Scientist: How does a nanobody grip a helical surface where greasy side chains lie among acids, bases and amides? It has to cover the hydrocarbon without stranding polar groups away from water. That is the problem posed by this pectinesterase inhibitor domain-containing protein from Orobanchaceae.

The target sequence is: MEHFAPHYFLPIAILFLLTPRSFGDTQSLIVKICHQTSDFGFCQNTFNKHLFNPETDTKGLSQIAVTQTLIHATNTKIFISKAIRSEKDVELQNLYKICEVGYENLVGQFTDANFAFGRGDIRSMLFYVGKCERFVTDCQYVMGNQAPQLDVQNAQNRVLVQMSLFSGQLIG

The starting nanobody is: QVQLVESGGGLVQAGGSLRLSCAASGFLSSKAYLAWYRQAPGKEREWVAAILWSVDFTKYADSVKGRFTISRDNAKNTVYLQMNSLKPEDTAVYYCYVLQSDFYWGQGTQVTVSA

Colleague: All structures and binding outcomes here are computed predictions, with no experimental measurement behind them. Numbering runs sequentially along each chain, not by an antibody scheme.

At the start, the binder's CDR1 and CDR2 meet around target Ile98, while CDR3 reaches target Val101, Lys131 and Phe135. Each design modifies the incumbent, the best so far, and is compared with it.

Scientist: What does Tyr33Asp do in CDR1?

Colleague: It scores far below the starting design. Tyr33 rests against target Ile98 and Val142, and with aspartate the model finds no reliable binding arrangement. A short, charged side chain probably pays heavily for shedding water beside those hydrocarbons.

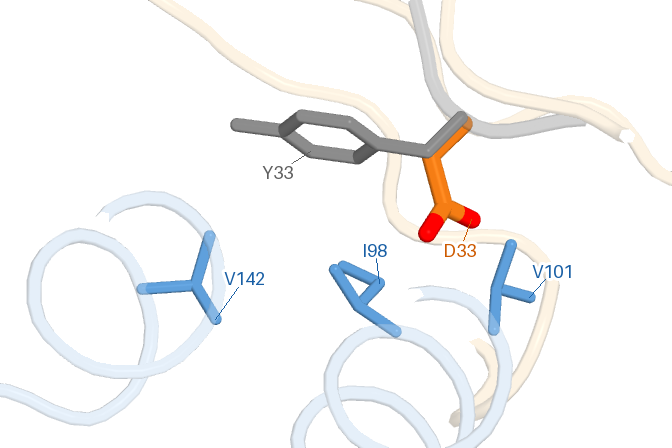
Tyr33Asp overlaid on the earlier pose near target Ile98, Val101 and Val142, with the old side chain gray, the new one orange and target residues blue. These views use one predicted model apiece and draw its polar contacts as dashes; the text follows the consensus of the predictions, so the two can differ.

Scientist: And Tyr33Ile, with Ser101Lys in CDR3?

Colleague: That scores about level, so the incumbent stays. Ile33 keeps target Ile98 and trades Val142 for Val101. The binder's Lys101 only grazes target Asn105 and Gln109. In this pairing, at least, a hydrophobic side chain can stand in for the ring.

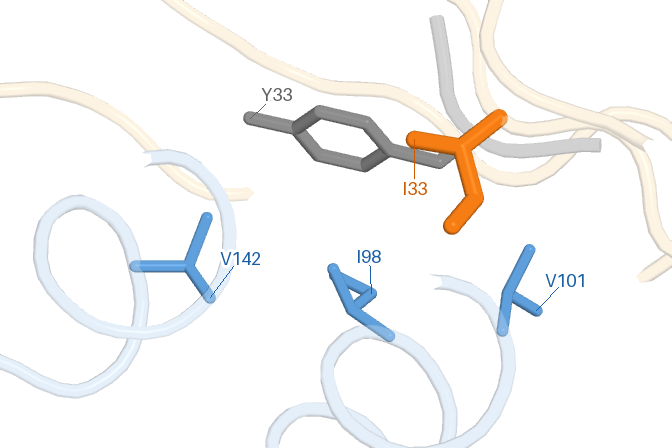
Tyr33Ile beside target Ile98, Val101 and Val142.

Scientist: What about Leu34Met in CDR1 with Phe103Asp in CDR3?

Colleague: This design is a better predicted binder and becomes the incumbent. Phe103 lies against target Lys131, Arg134 and Phe135, whereas Asp103 forms a salt bridge with Lys131. Nearby, the binder's Tyr37 gains a hydrogen bond to target Asp138 as Tyr97 loses one. An acid plausibly suits this basic patch. Residue 34 makes no lasting target contact either way, but its contribution cannot be separated out.

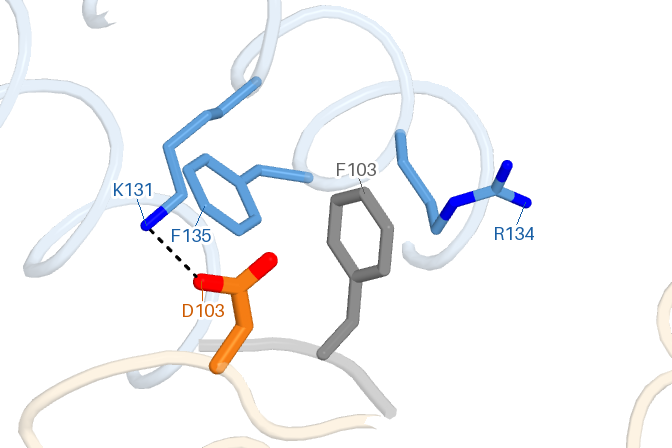
Phe103Asp beside target Lys131, Arg134 and Phe135.

Scientist: How does Phe57Leu in CDR2 fare with Leu99Ser in CDR3?

Colleague: It is far less likely to bind, by the model. In the incumbent, Phe57 spreads across target Glu91, Asn94, Leu95 and Ile98, and Leu99 sits against target Val101, Asn105 and Phe135. The variant has no dependable placement. Both mutations remove hydrophobic surface, and either could be responsible.

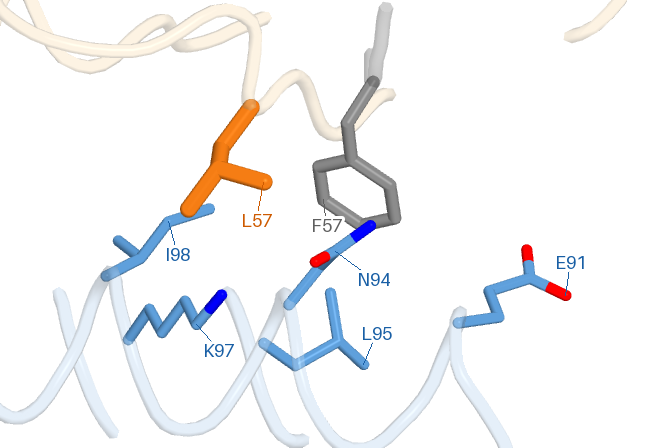
Phe57Leu near target Glu91, Asn94, Leu95, Lys97 and Ile98.

Scientist: What about Leu99Lys alone?

Colleague: It scores far below the incumbent, with no settled complex. Lysine likely brings an unwelcome charge to the place where leucine covers target Val101 and Phe135.

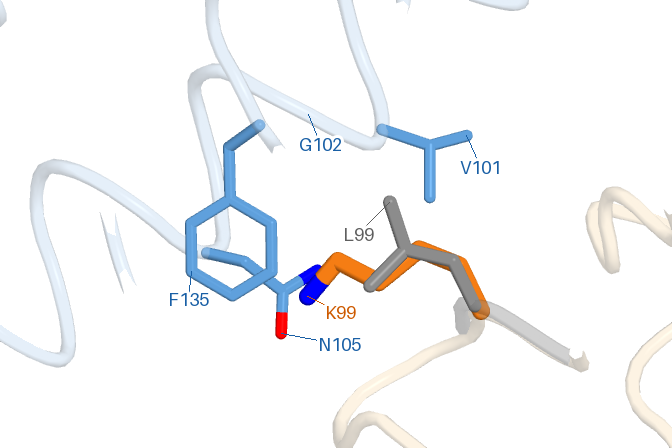
Leu99Lys overlaid on the earlier pose near target Val101, Gly102, Asn105 and Phe135.

Scientist: And Leu99Phe?

Colleague: That is a much poorer predicted binder, and its position on the target is uncertain. Phenylalanine is hydrophobic, so greasiness alone is not enough. I infer that the space by target Val101 and Phe135 fits a branched leucine better than a broad, rigid ring.

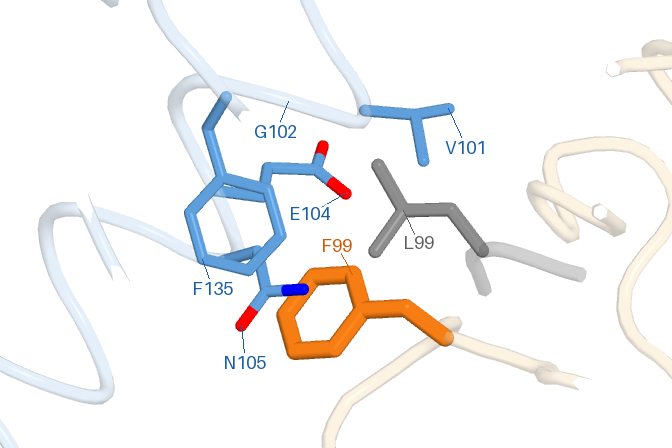
Leu99Phe near target Val101, Gly102, Asn105 and Phe135.

Scientist: What happens with Tyr33His and Asp103Gly?

Colleague: The design scores below the incumbent. His33 still touches target Ile98 but loses tyrosine's contact with Asp138. Gly103 gives up the salt bridge to target Lys131 and merely brushes Phe135. The binder's Lys59 regains its starting salt bridge with target Glu91, but that apparently does not compensate. Either mutation may carry the cost.

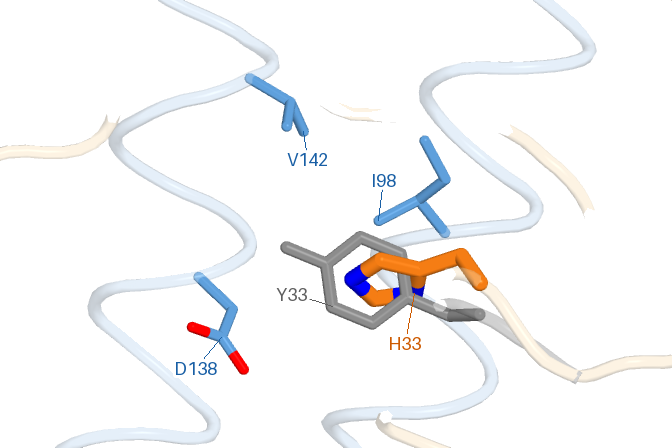
Tyr33His beside target Ile98, Asp138 and Val142.

Scientist: What does Val55Thr do in CDR2?

Colleague: It is more likely to bind, by the model, and takes over as the incumbent. Valine hardly reaches target Asn94, while threonine nestles against it and makes a hydrogen bond. The binder's Leu52 shifts its contact from target Asn94 to Lys97. Threonine keeps valine's branched shape but replaces a methyl with a hydroxyl, which probably suits the neighboring amide.

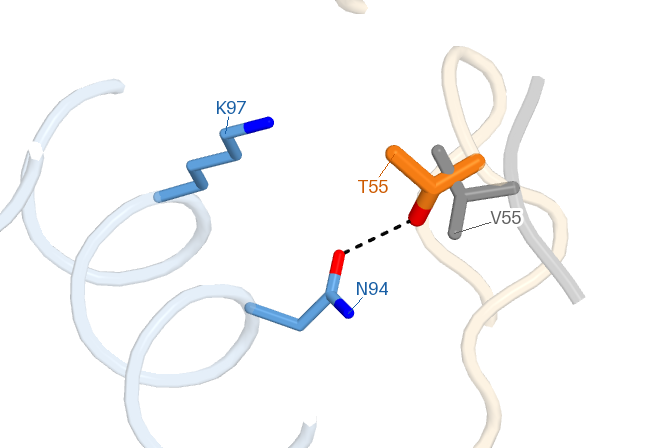
Val55Thr beside target Asn94 and Lys97.

Scientist: How about Tyr33Phe together with Phe57Tyr?

Colleague: The pair makes a poorer predicted binder. Phe33 adds target Val101 and Asp138 to its contact with Ile98. Tyr57 keeps the old ring's partners and adds a hydrogen bond to target Glu91, although the binder's Thr55 no longer lies snugly against target Asn94. These mostly richer contacts do not explain the decline.

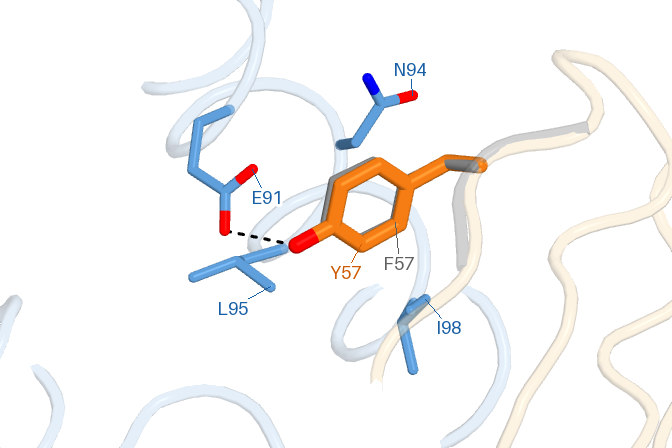
Phe57Tyr beside target Glu91, Asn94, Leu95 and Ile98.

Scientist: What comes of Leu99Arg?

Colleague: It scores far below the incumbent, and the model cannot place it with confidence. As with lysine, a long, charged side chain seems a poor replacement for leucine against target Val101 and Phe135.

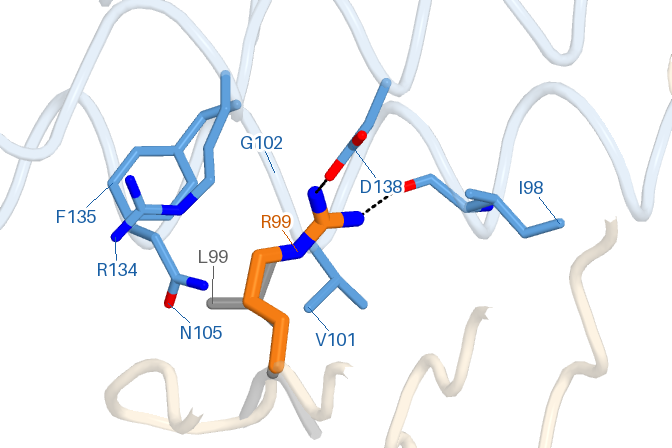
Leu99Arg near target Ile98, Val101, Asn105, Phe135 and Asp138.

Scientist: And Phe57Gln, with Asp102Gln in CDR3?

Colleague: By the model, binding is much less likely, and no clear arrangement emerges. The mutations remove both the ring covering target Leu95 and Ile98 and an acid paired with target Lys131. A neutral amide probably does neither job well, but the effects are not separable here.

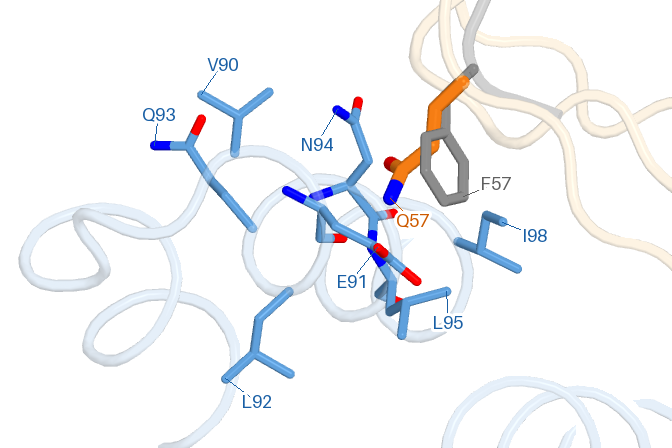
Phe57Gln overlaid on the earlier pose near target Glu91, Asn94, Leu95 and Ile98.

Scientist: What about Tyr33Asn with Asp102Gly?

Colleague: That is a far poorer predicted binder, without a trustworthy pose. Asparagine offers little hydrophobic surface to target Ile98, while glycine cannot pair with target Lys131 and may loosen CDR3. Either or both could matter.

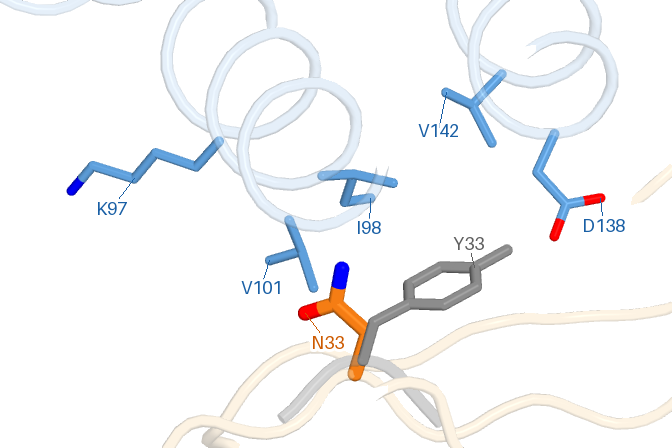
Tyr33Asn overlaid on the earlier pose near target Ile98, Val101, Asp138 and Val142.

Scientist: How do Trp53Ala in CDR2 and Ser101Asn in CDR3 fare?

Colleague: The design scores above the incumbent and replaces it. Neither tryptophan nor alanine at 53 touches the target consistently, and Asn101 only skims target Asn105, as serine does. The binder's Asp102 gains a hydrogen bond to target Gln109. The mutated residues' own contacts do not explain the gain. An indirect effect on loop shape is possible, but neither mutation can be credited alone.

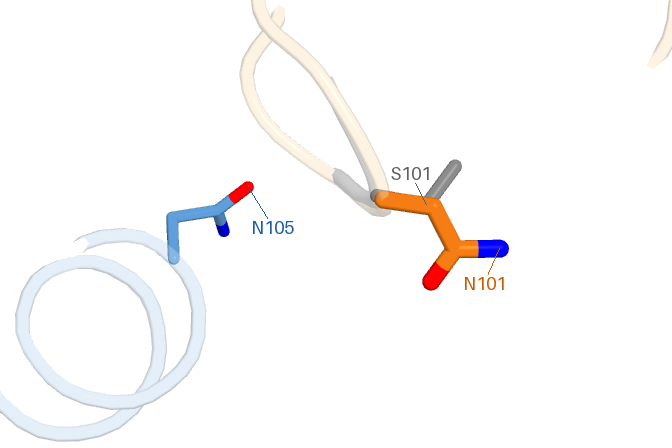
Ser101Asn beside target Asn105.

Scientist: What about Tyr97Trp and Leu99Phe, both in CDR3?

Colleague: The combination scores far below the incumbent and yields no convincing complex. It enlarges both the ring against target Arg134 and the side chain against target Val101 and Phe135. Leu99Phe alone already causes a large drop, so this says little about tryptophan.

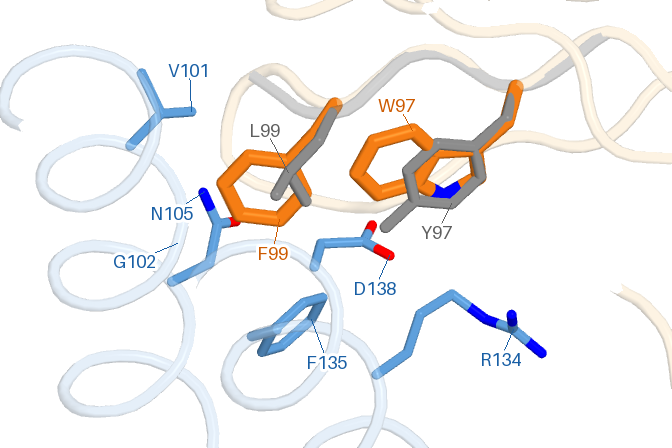
Leu99Phe and Tyr97Trp overlaid on the earlier pose near target Val101, Asn105, Arg134, Phe135 and Asp138.

Scientist: And Tyr33Leu with Thr55Leu?

Colleague: It is much less likely to bind, by the model, and its docking is unresolved. Leu55 cannot make threonine's hydrogen bond to target Asn94 and may crowd it. Leu33 replaces the ring against target Ile98 and Val101. Since isoleucine is tolerated there in another pairing, I suspect position 55, though leucine's different shape at 33 could also matter.

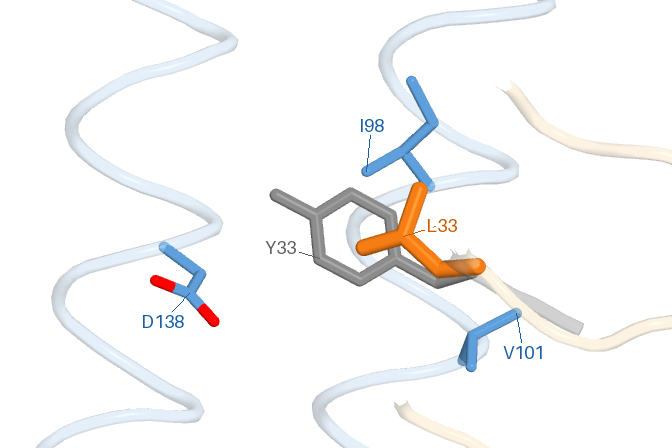
Tyr33Leu near target Ile98, Val101 and Asp138.

Scientist: What does Phe57Ile do by itself?

Colleague: It makes a much poorer predicted binder. Isoleucine keeps target Asn94 and Ile98 but no longer reaches Glu91 or Leu95. The binder also loses Thr55's hydrogen bond to target Asn94, Lys59's salt bridge with target Glu91 and Trp47's contact with target Val142. The phenyl ring's reach appears to help seat this whole side of the interface.

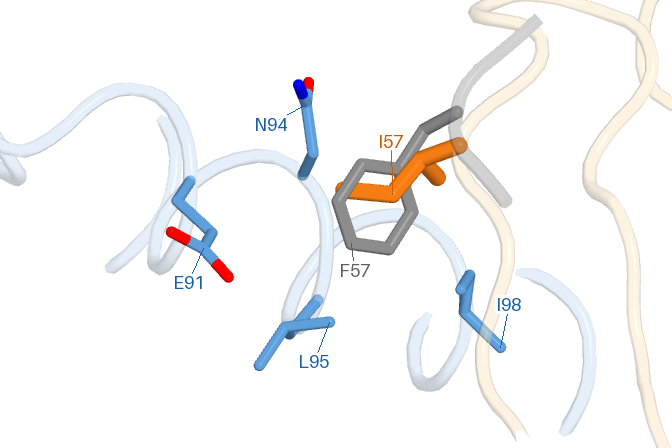
Phe57Ile beside target Glu91, Asn94, Leu95 and Ile98.

Scientist: What about Leu99Arg paired with Asp103Gln?

Colleague: This scores far below the incumbent. Arg99 keeps target Phe135, forms a salt bridge with Asp138 and hydrogen-bonds to the backbone of Ile98, but loses Val101 and Asn105. Gln103 trades the salt bridge with target Lys131 for a hydrogen bond to its backbone. Given the drop with Leu99Arg alone, the new polar bonds probably cannot repay the loss of leucine's fit.

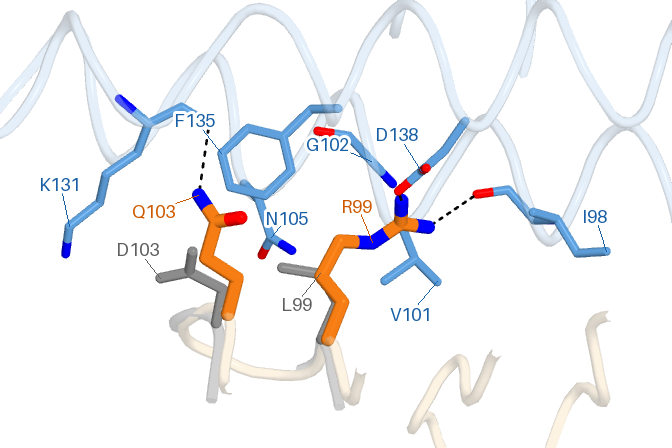
Leu99Arg and Asp103Gln near target Ile98, Val101, Asn105, Lys131, Phe135 and Asp138.

Scientist: Which design is best overall?

Colleague: The one carrying Leu34Met, Trp53Ala, Val55Thr, Ser101Asn and Phe103Asp. It is a far better predicted binder than the start, and its interface is modelled with confidence.

Its sequence is: QVQLVESGGGLVQAGGSLRLSCAASGFLSSKAYMAWYRQAPGKEREWVAAILASTDFTKYADSVKGRFTISRDNAKNTVYLQMNSLKPEDTAVYYCYVLQNDDYWGQGTQVTVSA

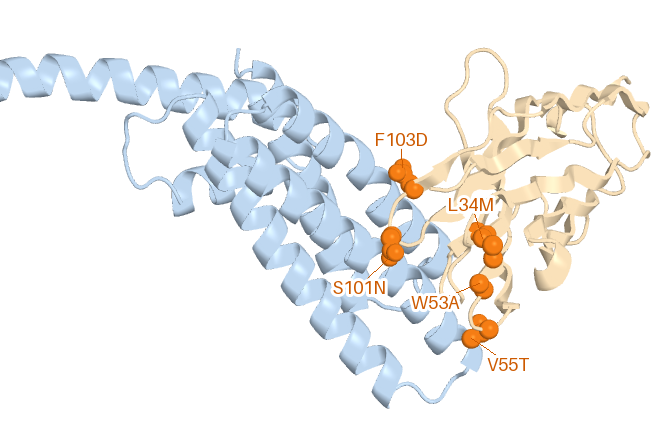
The final complex, with the target pale blue, the binder pale orange and side chains that differ from the start as orange spheres.

Scientist: So what does this target want from a binder?

Colleague: The predictions favor a closely fitted hydrophobic center with polar partners around it. On the binder, that means leucine at 99 against target Val101 and Phe135, and phenylalanine at 57 across target Leu95 and Ile98. Position 33 suits tyrosine, or possibly isoleucine, against target Ile98 and Val101.

Around that center, they favor a small hydroxyl side chain at 55 for target Asn94. Acids at 102 and 103 pair with target Lys131, though the evidence for them comes from combined mutations. Left unchanged, the binder's Lys59 pairs with target Glu91, its Tyr37 bonds to target Asp138, and its Tyr37, Tyr97 and Trp105 lie against target Arg134.

The predictions argue against a positive charge or a bulky ring at 99, an acid at 33, and a shorter aliphatic side chain at 57. An added hydrogen bond or salt bridge looks worthwhile only where it leaves the central fit intact.